# Designing a minibinder for a STAS domain-containing protein

The target is a STAS domain-containing protein from Gammaproteobacteria.

Target sequence: MELTINLESYQNYTLLMLDGDINTSTIQILENALGNATRINNNHIVLDCTLLKSINSDGLNLLLHCQVQLAGHFYLSLYNVSSDVASLMELSGITHFIQMNTQAQNAEQQQQPA

Starting binder: HKHSLEELQAILKIVQNLQAIMNAKWKKKGDDMKADPKVSKKEVKAFLDFAAVMQQGLKDLVEELQQQVKDAL

A model of the two together, with the target as the first chain:
Amino acid sequence: MELTINLESYQNYTLLMLDGDINTSTIQILENALGNATRINNNHIVLDCTLLKSINSDGLNLLLHCQVQLAGHFYLSLYNVSSDVASLMELSGITHFIQMNTQAQNAEQQQQPA
Amino acid sequence: HKHSLEELQAILKIVQNLQAIMNAKWKKKGDDMKADPKVSKKEVKAFLDFAAVMQQGLKDLVEELQQQVKDAL
């Protein structure tokens, strides 16, 4: 149960690449990474969830609280979320405040009709 | 940066509305799960525990915003 987060800064957004699990033992790593991202001069923070394996309710609450406190200054979005994690995020209600796209949606955009 | 009183009051109203909406949705889902014979007691408990943590998180957030409004007066 571990979490690694890499930060990359781009012209229009800051990317946080999440690799592993968000739970009570790793949540401080996520909180610190969000703090670092808010010090960069971009108002959009993208959470790349491609390698995010799981998130618990404490992690979901952290994202919700962060987005609400940042309202008007920064906004979070969730990129490339797996179907299982996306179902939990929708159930938690955070998608009322945080925009999300899923791996399935992104795969559909790459498909061409035969 | 620091929100104005008007901004804090608007944010608080939005979060309180979300709290009401989500509390109702979680209650309905829990009741539906209890009534569904295909859903185990273990699955019901897992959902209710999840909902309780999310409810506490929204309650804490509302209280934090209420304190920020009070401090801005």
């Amino acid at each position: 149960m571990e979490l690694t987060i890499n930060l990359e800064s781009y012209q229009n957004y800051t990317l946080l690449m999440l690799d592993g699990d968000i739970n009570t033992s790793t949540i401080q790593i996520l909180e610190n990474a969000l703090g670092n991202a808010t010090r960069i001069n971009n108002n959009h923070i993208v959470l790349d969830c491609t390698l995010l394996k799981s998130i618990n309710s404490d992690g979901l609450n952290l994202l919700l609280h962060c987005q609400v406190q940042l309202a008007g200054h920064f906004y979070l979005s969730l990129y490339n979320v797996s179907s299982d994690v996306a179902s939990l995020m929708e159930l938690s209600g955070i998608t009322h405040f945080i925009q999300m796209n899923t791996q399935a949606q992104n795969a559909e955009q790459q498909q061409q009709p035969a | 940066h620091k929100h104005s009183l008007e901004e804090l009051q608007a944010i608080l109203k939005i979060v309180q509305n979300l709290q009401a909406i989500m509390n109702a949705k979680w209650k309905k889902k829990g009741d539906d799960m209890k009534a569904d014979p295909k859903v185990s007691k273990k699955e019901v408990k897992a959902f209710l525990d999840f909902a309780a943590v999310m409810q506490q998180g929204l309650k804490d957030l509302v209280e934090e915003l209420q304190q920020q409004v009070k401090d801005a007066l």

All structures and binding outcomes here come from computation, not from measurement.

## The middle of the binder's two helices

Binder I21, in helix 1, has no stable contact with the target. Which is predicted to bind more strongly, the I21E variant or the starting design?

The variant, by a wide margin. E21 forms a hydrogen bond with target H96, and binder L65 comes to rest against target V68. The gain probably comes from giving an idle position a partner in H96. I21E is kept, and this design becomes the baseline for the next round.

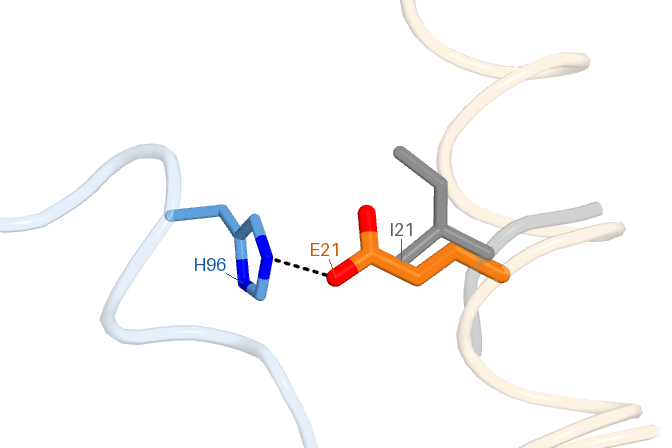
I21E with the old side chain in gray, the new one in orange and target H96 in blue. Each close-up shows one of several predicted models, with close polar atoms joined by dashes; the text counts only contacts that most of the models share.

Binder M54, in helix 2, nestles among target S57, L60, N61 and S92. Is M54S predicted to improve on the baseline?

No, it is a large step backward, and the complex cannot be modelled with confidence. Serine is probably too short and polar to fill the space that methionine occupies, so M54 stays.

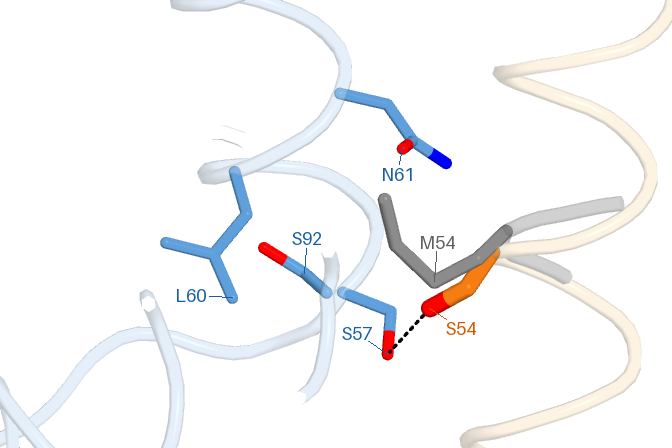
M54S with target S57, L60, N61 and S92.

## The N-terminal loop and the surface near target V68

Binder H3, in the N-terminal loop, only grazes target Q69, A71 and H73. If the binder carried H3W, would binding get stronger?

No, it is predicted to weaken. W3 hydrogen-bonds to the backbone of target Q69 and lies against L70, A71 and G72, while binder L65 loses touch with target V68. The contacts do not readily explain the decline, but they show that touching more of the target need not help. H3 stays.

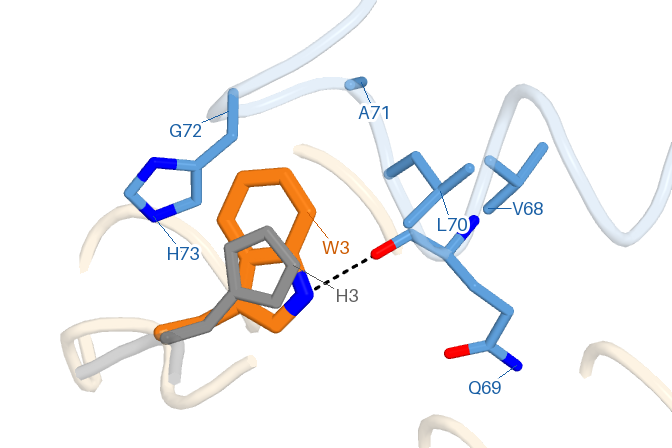
H3W with target V68, Q69, L70, A71, G72 and H73.

Binder H1, at the tip of that loop, leans on target H73. Were the binder to carry H1Y, how would it fare?

It is expected to be on par with the baseline. Y1 spreads across target L70, H73 and F74, though a mobile chain end may gain little from this. Binder L65 again leaves target V68, so that loss need not be costly. The substitution is not kept.

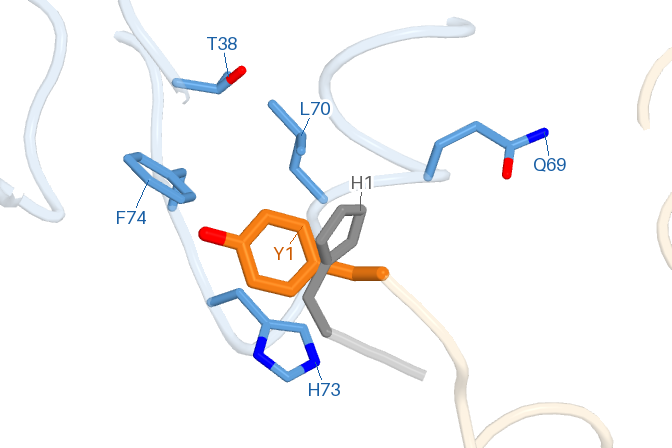
H1Y with target T38, Q69, L70, H73 and F74.

Binder V15, in helix 1, sits against target V68. Is V15M a gain, a loss or neutral for binding?

A predicted loss. M15 still meets target V68 and also reaches F97, while binder L65 comes away from target V68. The longer, more flexible methionine may fit less neatly than compact valine, which is retained.

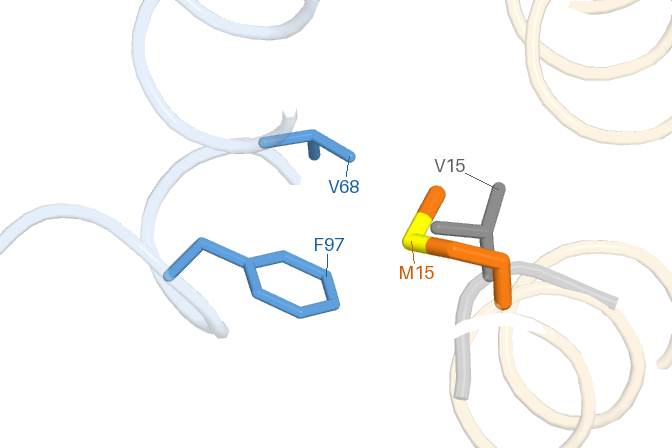
V15M with target V68 and F97.

H1T replaces the binder's terminal histidine, which rests on target H73. Which binds more strongly, this variant or the baseline?

Neither; the predictions look equivalent. T1 also rests on target H73, suggesting that a ring is unnecessary here. The baseline is unchanged.

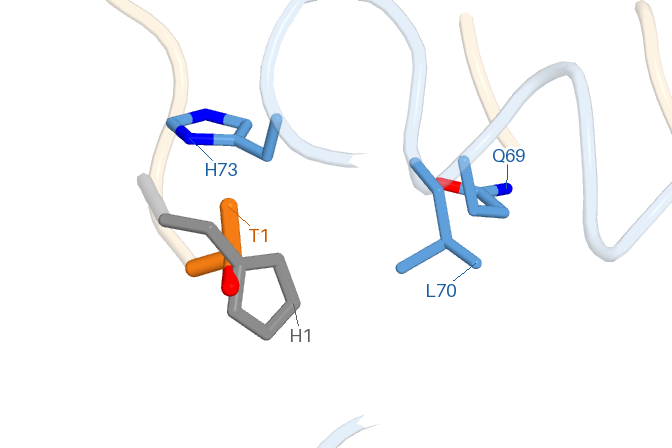
H1T with target Q69, L70 and H73.

## Along both helices and out to the binder's ends

Binder I11, in helix 1, brushes target V68 and A71, while binder F50, in helix 2, lies among target S57, L60, L88, L91 and S92. Are I11M and F50I together predicted to be an improvement?

No, they are far worse, and no reliable bound arrangement emerges. Isoleucine may fail to cover the surface under the phenylalanine ring, but this round cannot separate the two substitutions. Neither is kept.

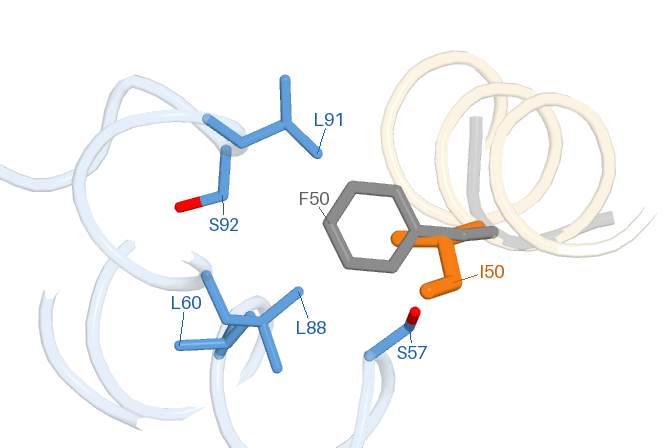
F50I with target S57, L60, L88, L91 and S92.

I11V alone shortens the binder side chain that brushes target V68 and A71. If the binder carried it, would binding strengthen?

No, computed binding weakens sharply. V11 keeps only a faint contact with target V68. So small a contact change does not explain the drop; isoleucine may instead help hold the binder's own helices in place. I11 stays.

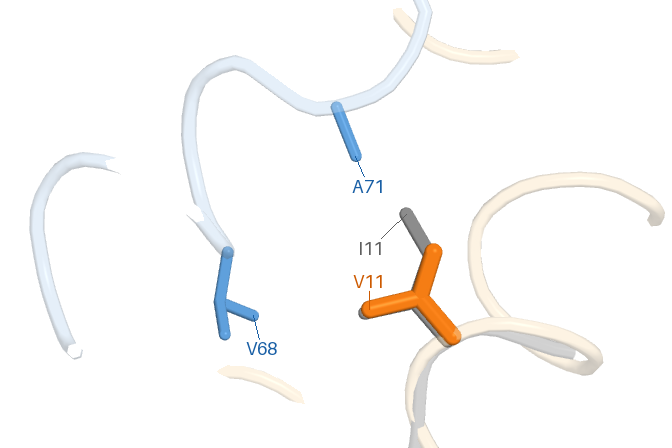
I11V with target V68 and A71.

Binder Q68, late in helix 2, hydrogen-bonds to target Q69. How would the binder fare with Q68H?

It is predicted to do far worse than the baseline. H68 finds no lasting partner on the target, and binder L65 parts from target V68. Histidine can form hydrogen bonds, but its ring probably lacks the reach and geometry of the glutamine amide. Q68 stays.

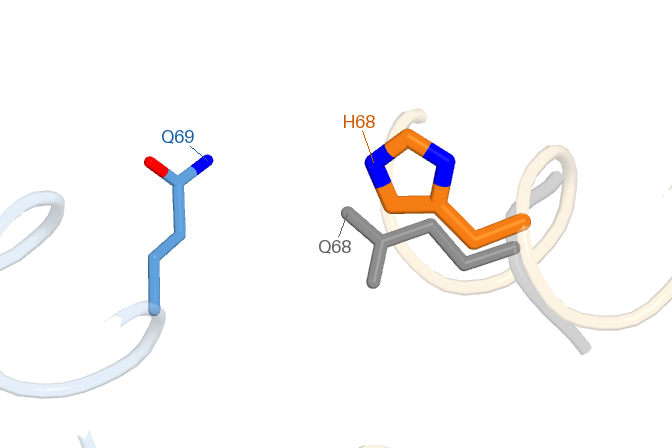
Q68H with target Q69.

Binder F47, in helix 2, presses against target L91. Does F47R count as a gain, a loss or neutral?

A large predicted loss. R47 still touches target L91, but binder K29 no longer does, and binder E21 loses its hydrogen bond to target H96. A charged group is probably a poor replacement for a ring beside leucine, and it may shift the binder's seating. F47 stays.

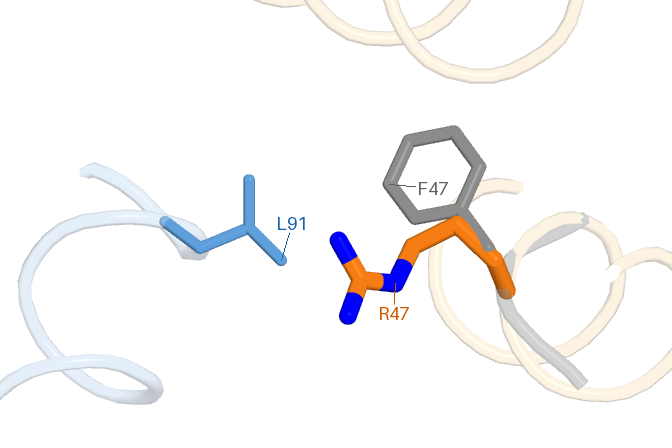
F47R with target L91.

Back in the binder's loop, H1S puts serine in place of the histidine that meets target H73. How does this variant rank against the baseline?

The two are modelled as about equal. S1 makes no persistent target contact, which suggests that the contact at this position is dispensable. The baseline keeps H1.

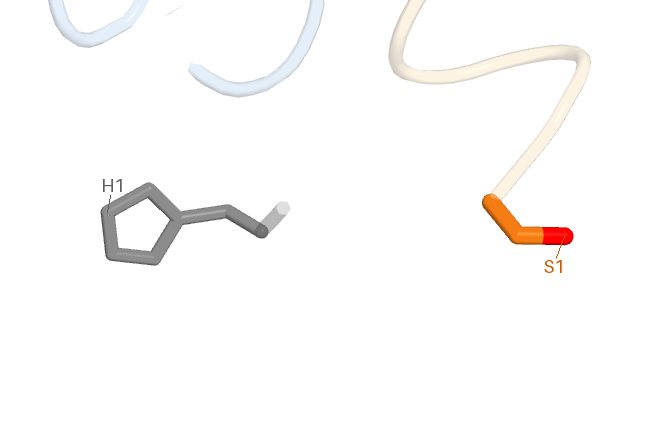
H1S with the old binder laid onto the new pose and no target residue near enough to draw.

I11Y places a large aromatic side chain where binder I11 lightly touches target V68 and A71. Is it predicted to improve on the baseline?

No, it is a long step backward. Y11 lies against target A71 and hydrogen-bonds to its backbone, so the contacts alone do not account for the result. Since smaller valine also fares badly, the position probably depends on isoleucine's size and shape. I11 is retained.

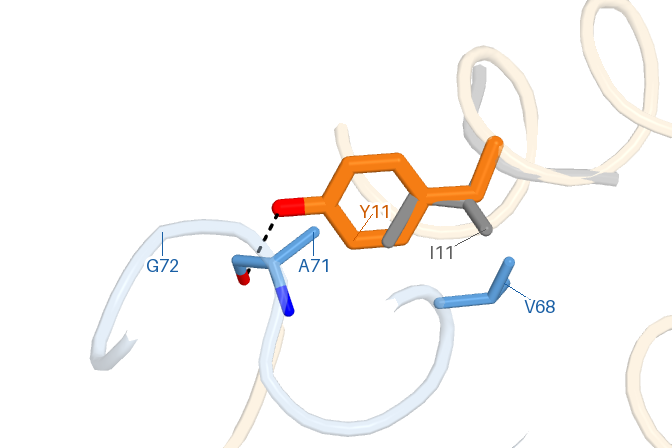
I11Y with target V68, A71 and G72.

Binder F50 covers target S57, L60, L88, L91 and S92. One turn along helix 2, binder V53 touches target S57 and hydrogen-bonds through its backbone to target N61. If the binder carried F50Q and V53H, would it bind more strongly?

No, predicted binding is far weaker, and the binder's placement is too uncertain to assign contacts. Glutamine may suit the target's leucines poorly, and histidine may crowd the interface, but their effects cannot be told apart. Both are set aside.

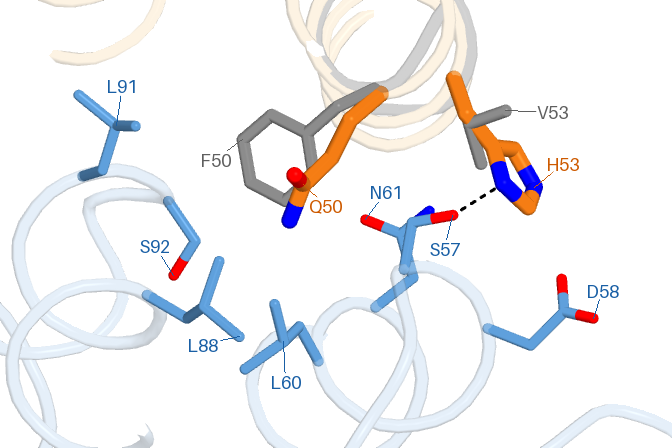
F50Q and V53H with target S57, D58, L60, N61, L88, L91 and S92.

Binder L61, in helix 2, lies against target H65 and V68. Were it changed by L61E, how would the design fare?

Far worse than the baseline, according to the prediction. E61 keeps both contacts and adds hydrogen bonds to target H65 and Q69. These probably fail to repay the cost of drawing a charged group out of water and into a hydrophobic contact. L61 stays.

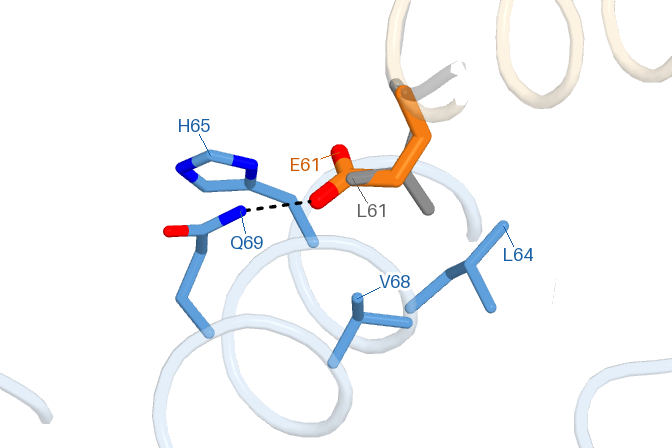
L61E with target L64, H65, V68 and Q69.

Binder W26, in helix 1, hydrogen-bonds to the backbone of target L91 and rests on S92. Is W26Y a gain, a loss or neutral?

A large computed loss. Y26 preserves the hydrogen bond but leans on target L91 instead of S92, and binder L65 loses target V68. Tryptophan's broad double ring probably provides a fit that the hydrogen bond alone cannot. W26 stays.

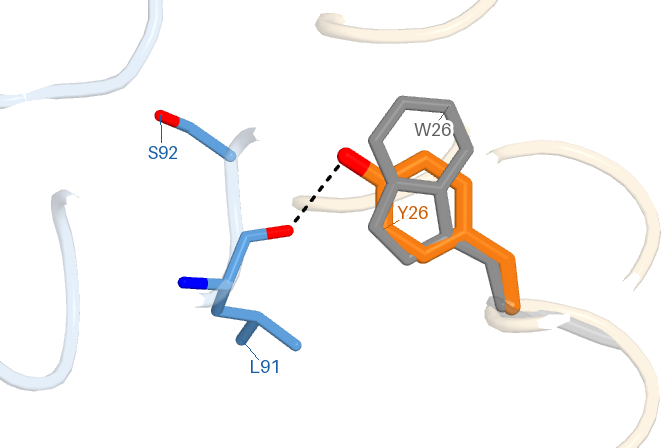
W26Y with target L91 and S92.

## Around target N61 and H96

V53G removes the binder side chain that touches target S57, at a position whose backbone bonds to target N61. Which binds more strongly, the variant or the baseline?

The variant is predicted to be stronger. G53 gives up the contact with target S57 but keeps the backbone hydrogen bond to N61. Glycine usually destabilizes a helix, yet here the missing bulk may let helix 2 settle more comfortably against the target. V53G joins I21E in the baseline.

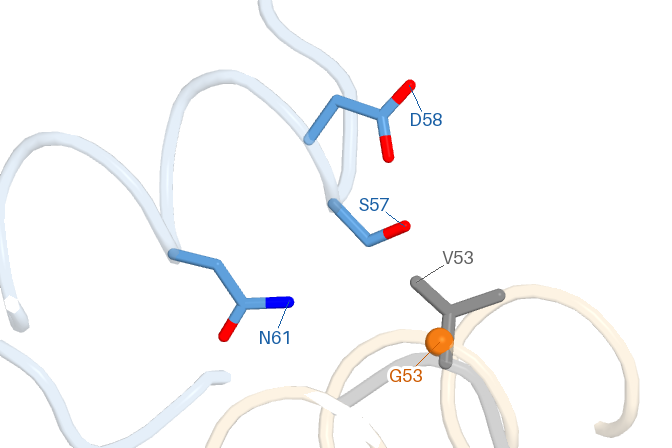
V53G with target S57, D58 and N61.

Binder E21 hydrogen-bonds to target H96. Is E21Y predicted to improve on the new baseline?

No, it is roughly equal. Y21 lies against target H96 without the hydrogen bond. Engaging this histidine seems to matter more than doing so with a negative charge. E21 is carried forward.

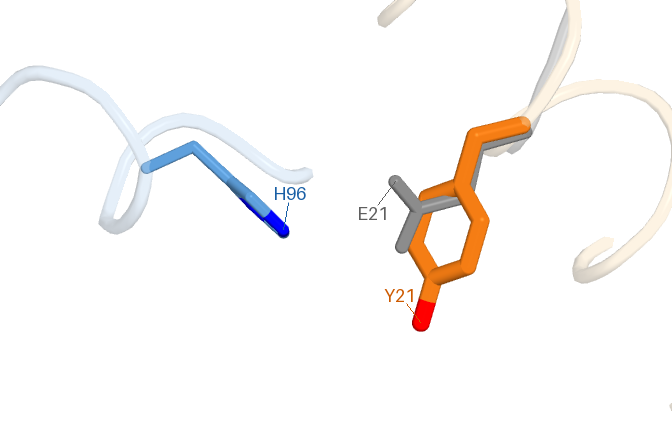
E21Y with target H96.

Binder L18, in helix 1, contacts target H96 and F97, and binder L58, in helix 2, contacts target L64. If the binder carried L18F and L58I, would binding get stronger?

Yes, it is predicted to. F18 reaches target G93 as well as H96 and F97, while I58 only skims target N61 and L64. Binder E64 gains a hydrogen bond to target Q69, and binder H3 loses one to that residue's backbone. The ring may suit this aromatic patch better than leucine, but neither substitution is tested alone. Both enter the baseline.

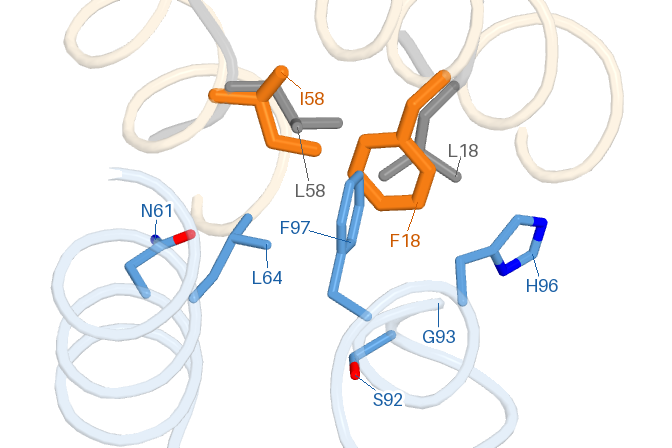
L18F and L58I with target N61, L64, S92, G93, H96 and F97.

Binder F50 still sits among target S57, L60, L88, L91 and S92, and binder I58 is in light contact with target N61 and L64. Were the binder to carry F50K and I58M, how would it fare?

It is expected to do far worse, and there is no trustworthy model of the complex. Placing lysine's charge among leucines is a plausible cause, though I58M may contribute. Neither is kept.

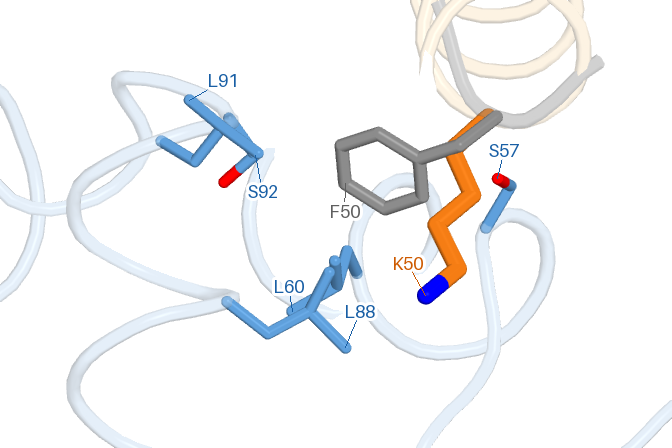
F50K with target S57, L60, L88, L91 and S92.

## The interface as a whole

The best design carries L18F, I21E, V53G and L58I. Its interface is modelled with confidence, and it is predicted to bind far better than the starting design.

Final binder: HKHSLEELQAILKIVQNFQAEMNAKWKKKGDDMKADPKVSKKEVKAFLDFAAGMQQGIKDLVEELQQQVKDAL

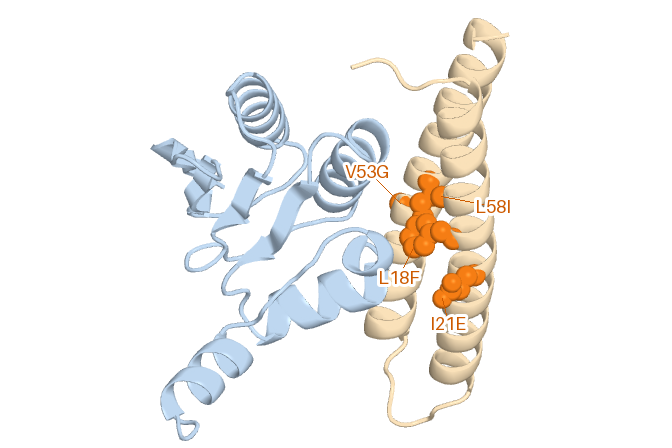
The final complex, with the target in pale blue, the binder in pale orange and the side chains that differ from the start as orange spheres.

The predictions favor large hydrophobic side chains along helix 2. Binder F47, F50 and M54 together cover the patch around target L60, L88, L91 and S92, and binder L61 meets target L64, H65 and V68. Every variant lacking F50 fares far worse, although each also carries another substitution. Binder position 53 does better with glycine than with valine, keeping its backbone bond to target N61.

On helix 1, they favor isoleucine at 11, compact valine at 15 against target V68, and tryptophan at 26 beside target L91 and S92. Position 21 benefits from a side chain that engages target H96, whether glutamate or tyrosine. Phenylalanine at 18, over target G93, H96 and F97, is favored in combination with isoleucine at 58.

Toward the binder's ends, glutamine at 68 is preferred as a hydrogen-bond partner for target Q69, while position 1 tolerates every residue tried. The predictions argue against charge at binder positions 47 and 61, a small polar residue at 54, and added bulk at 3, 11 or 15, even when that bulk creates new contacts.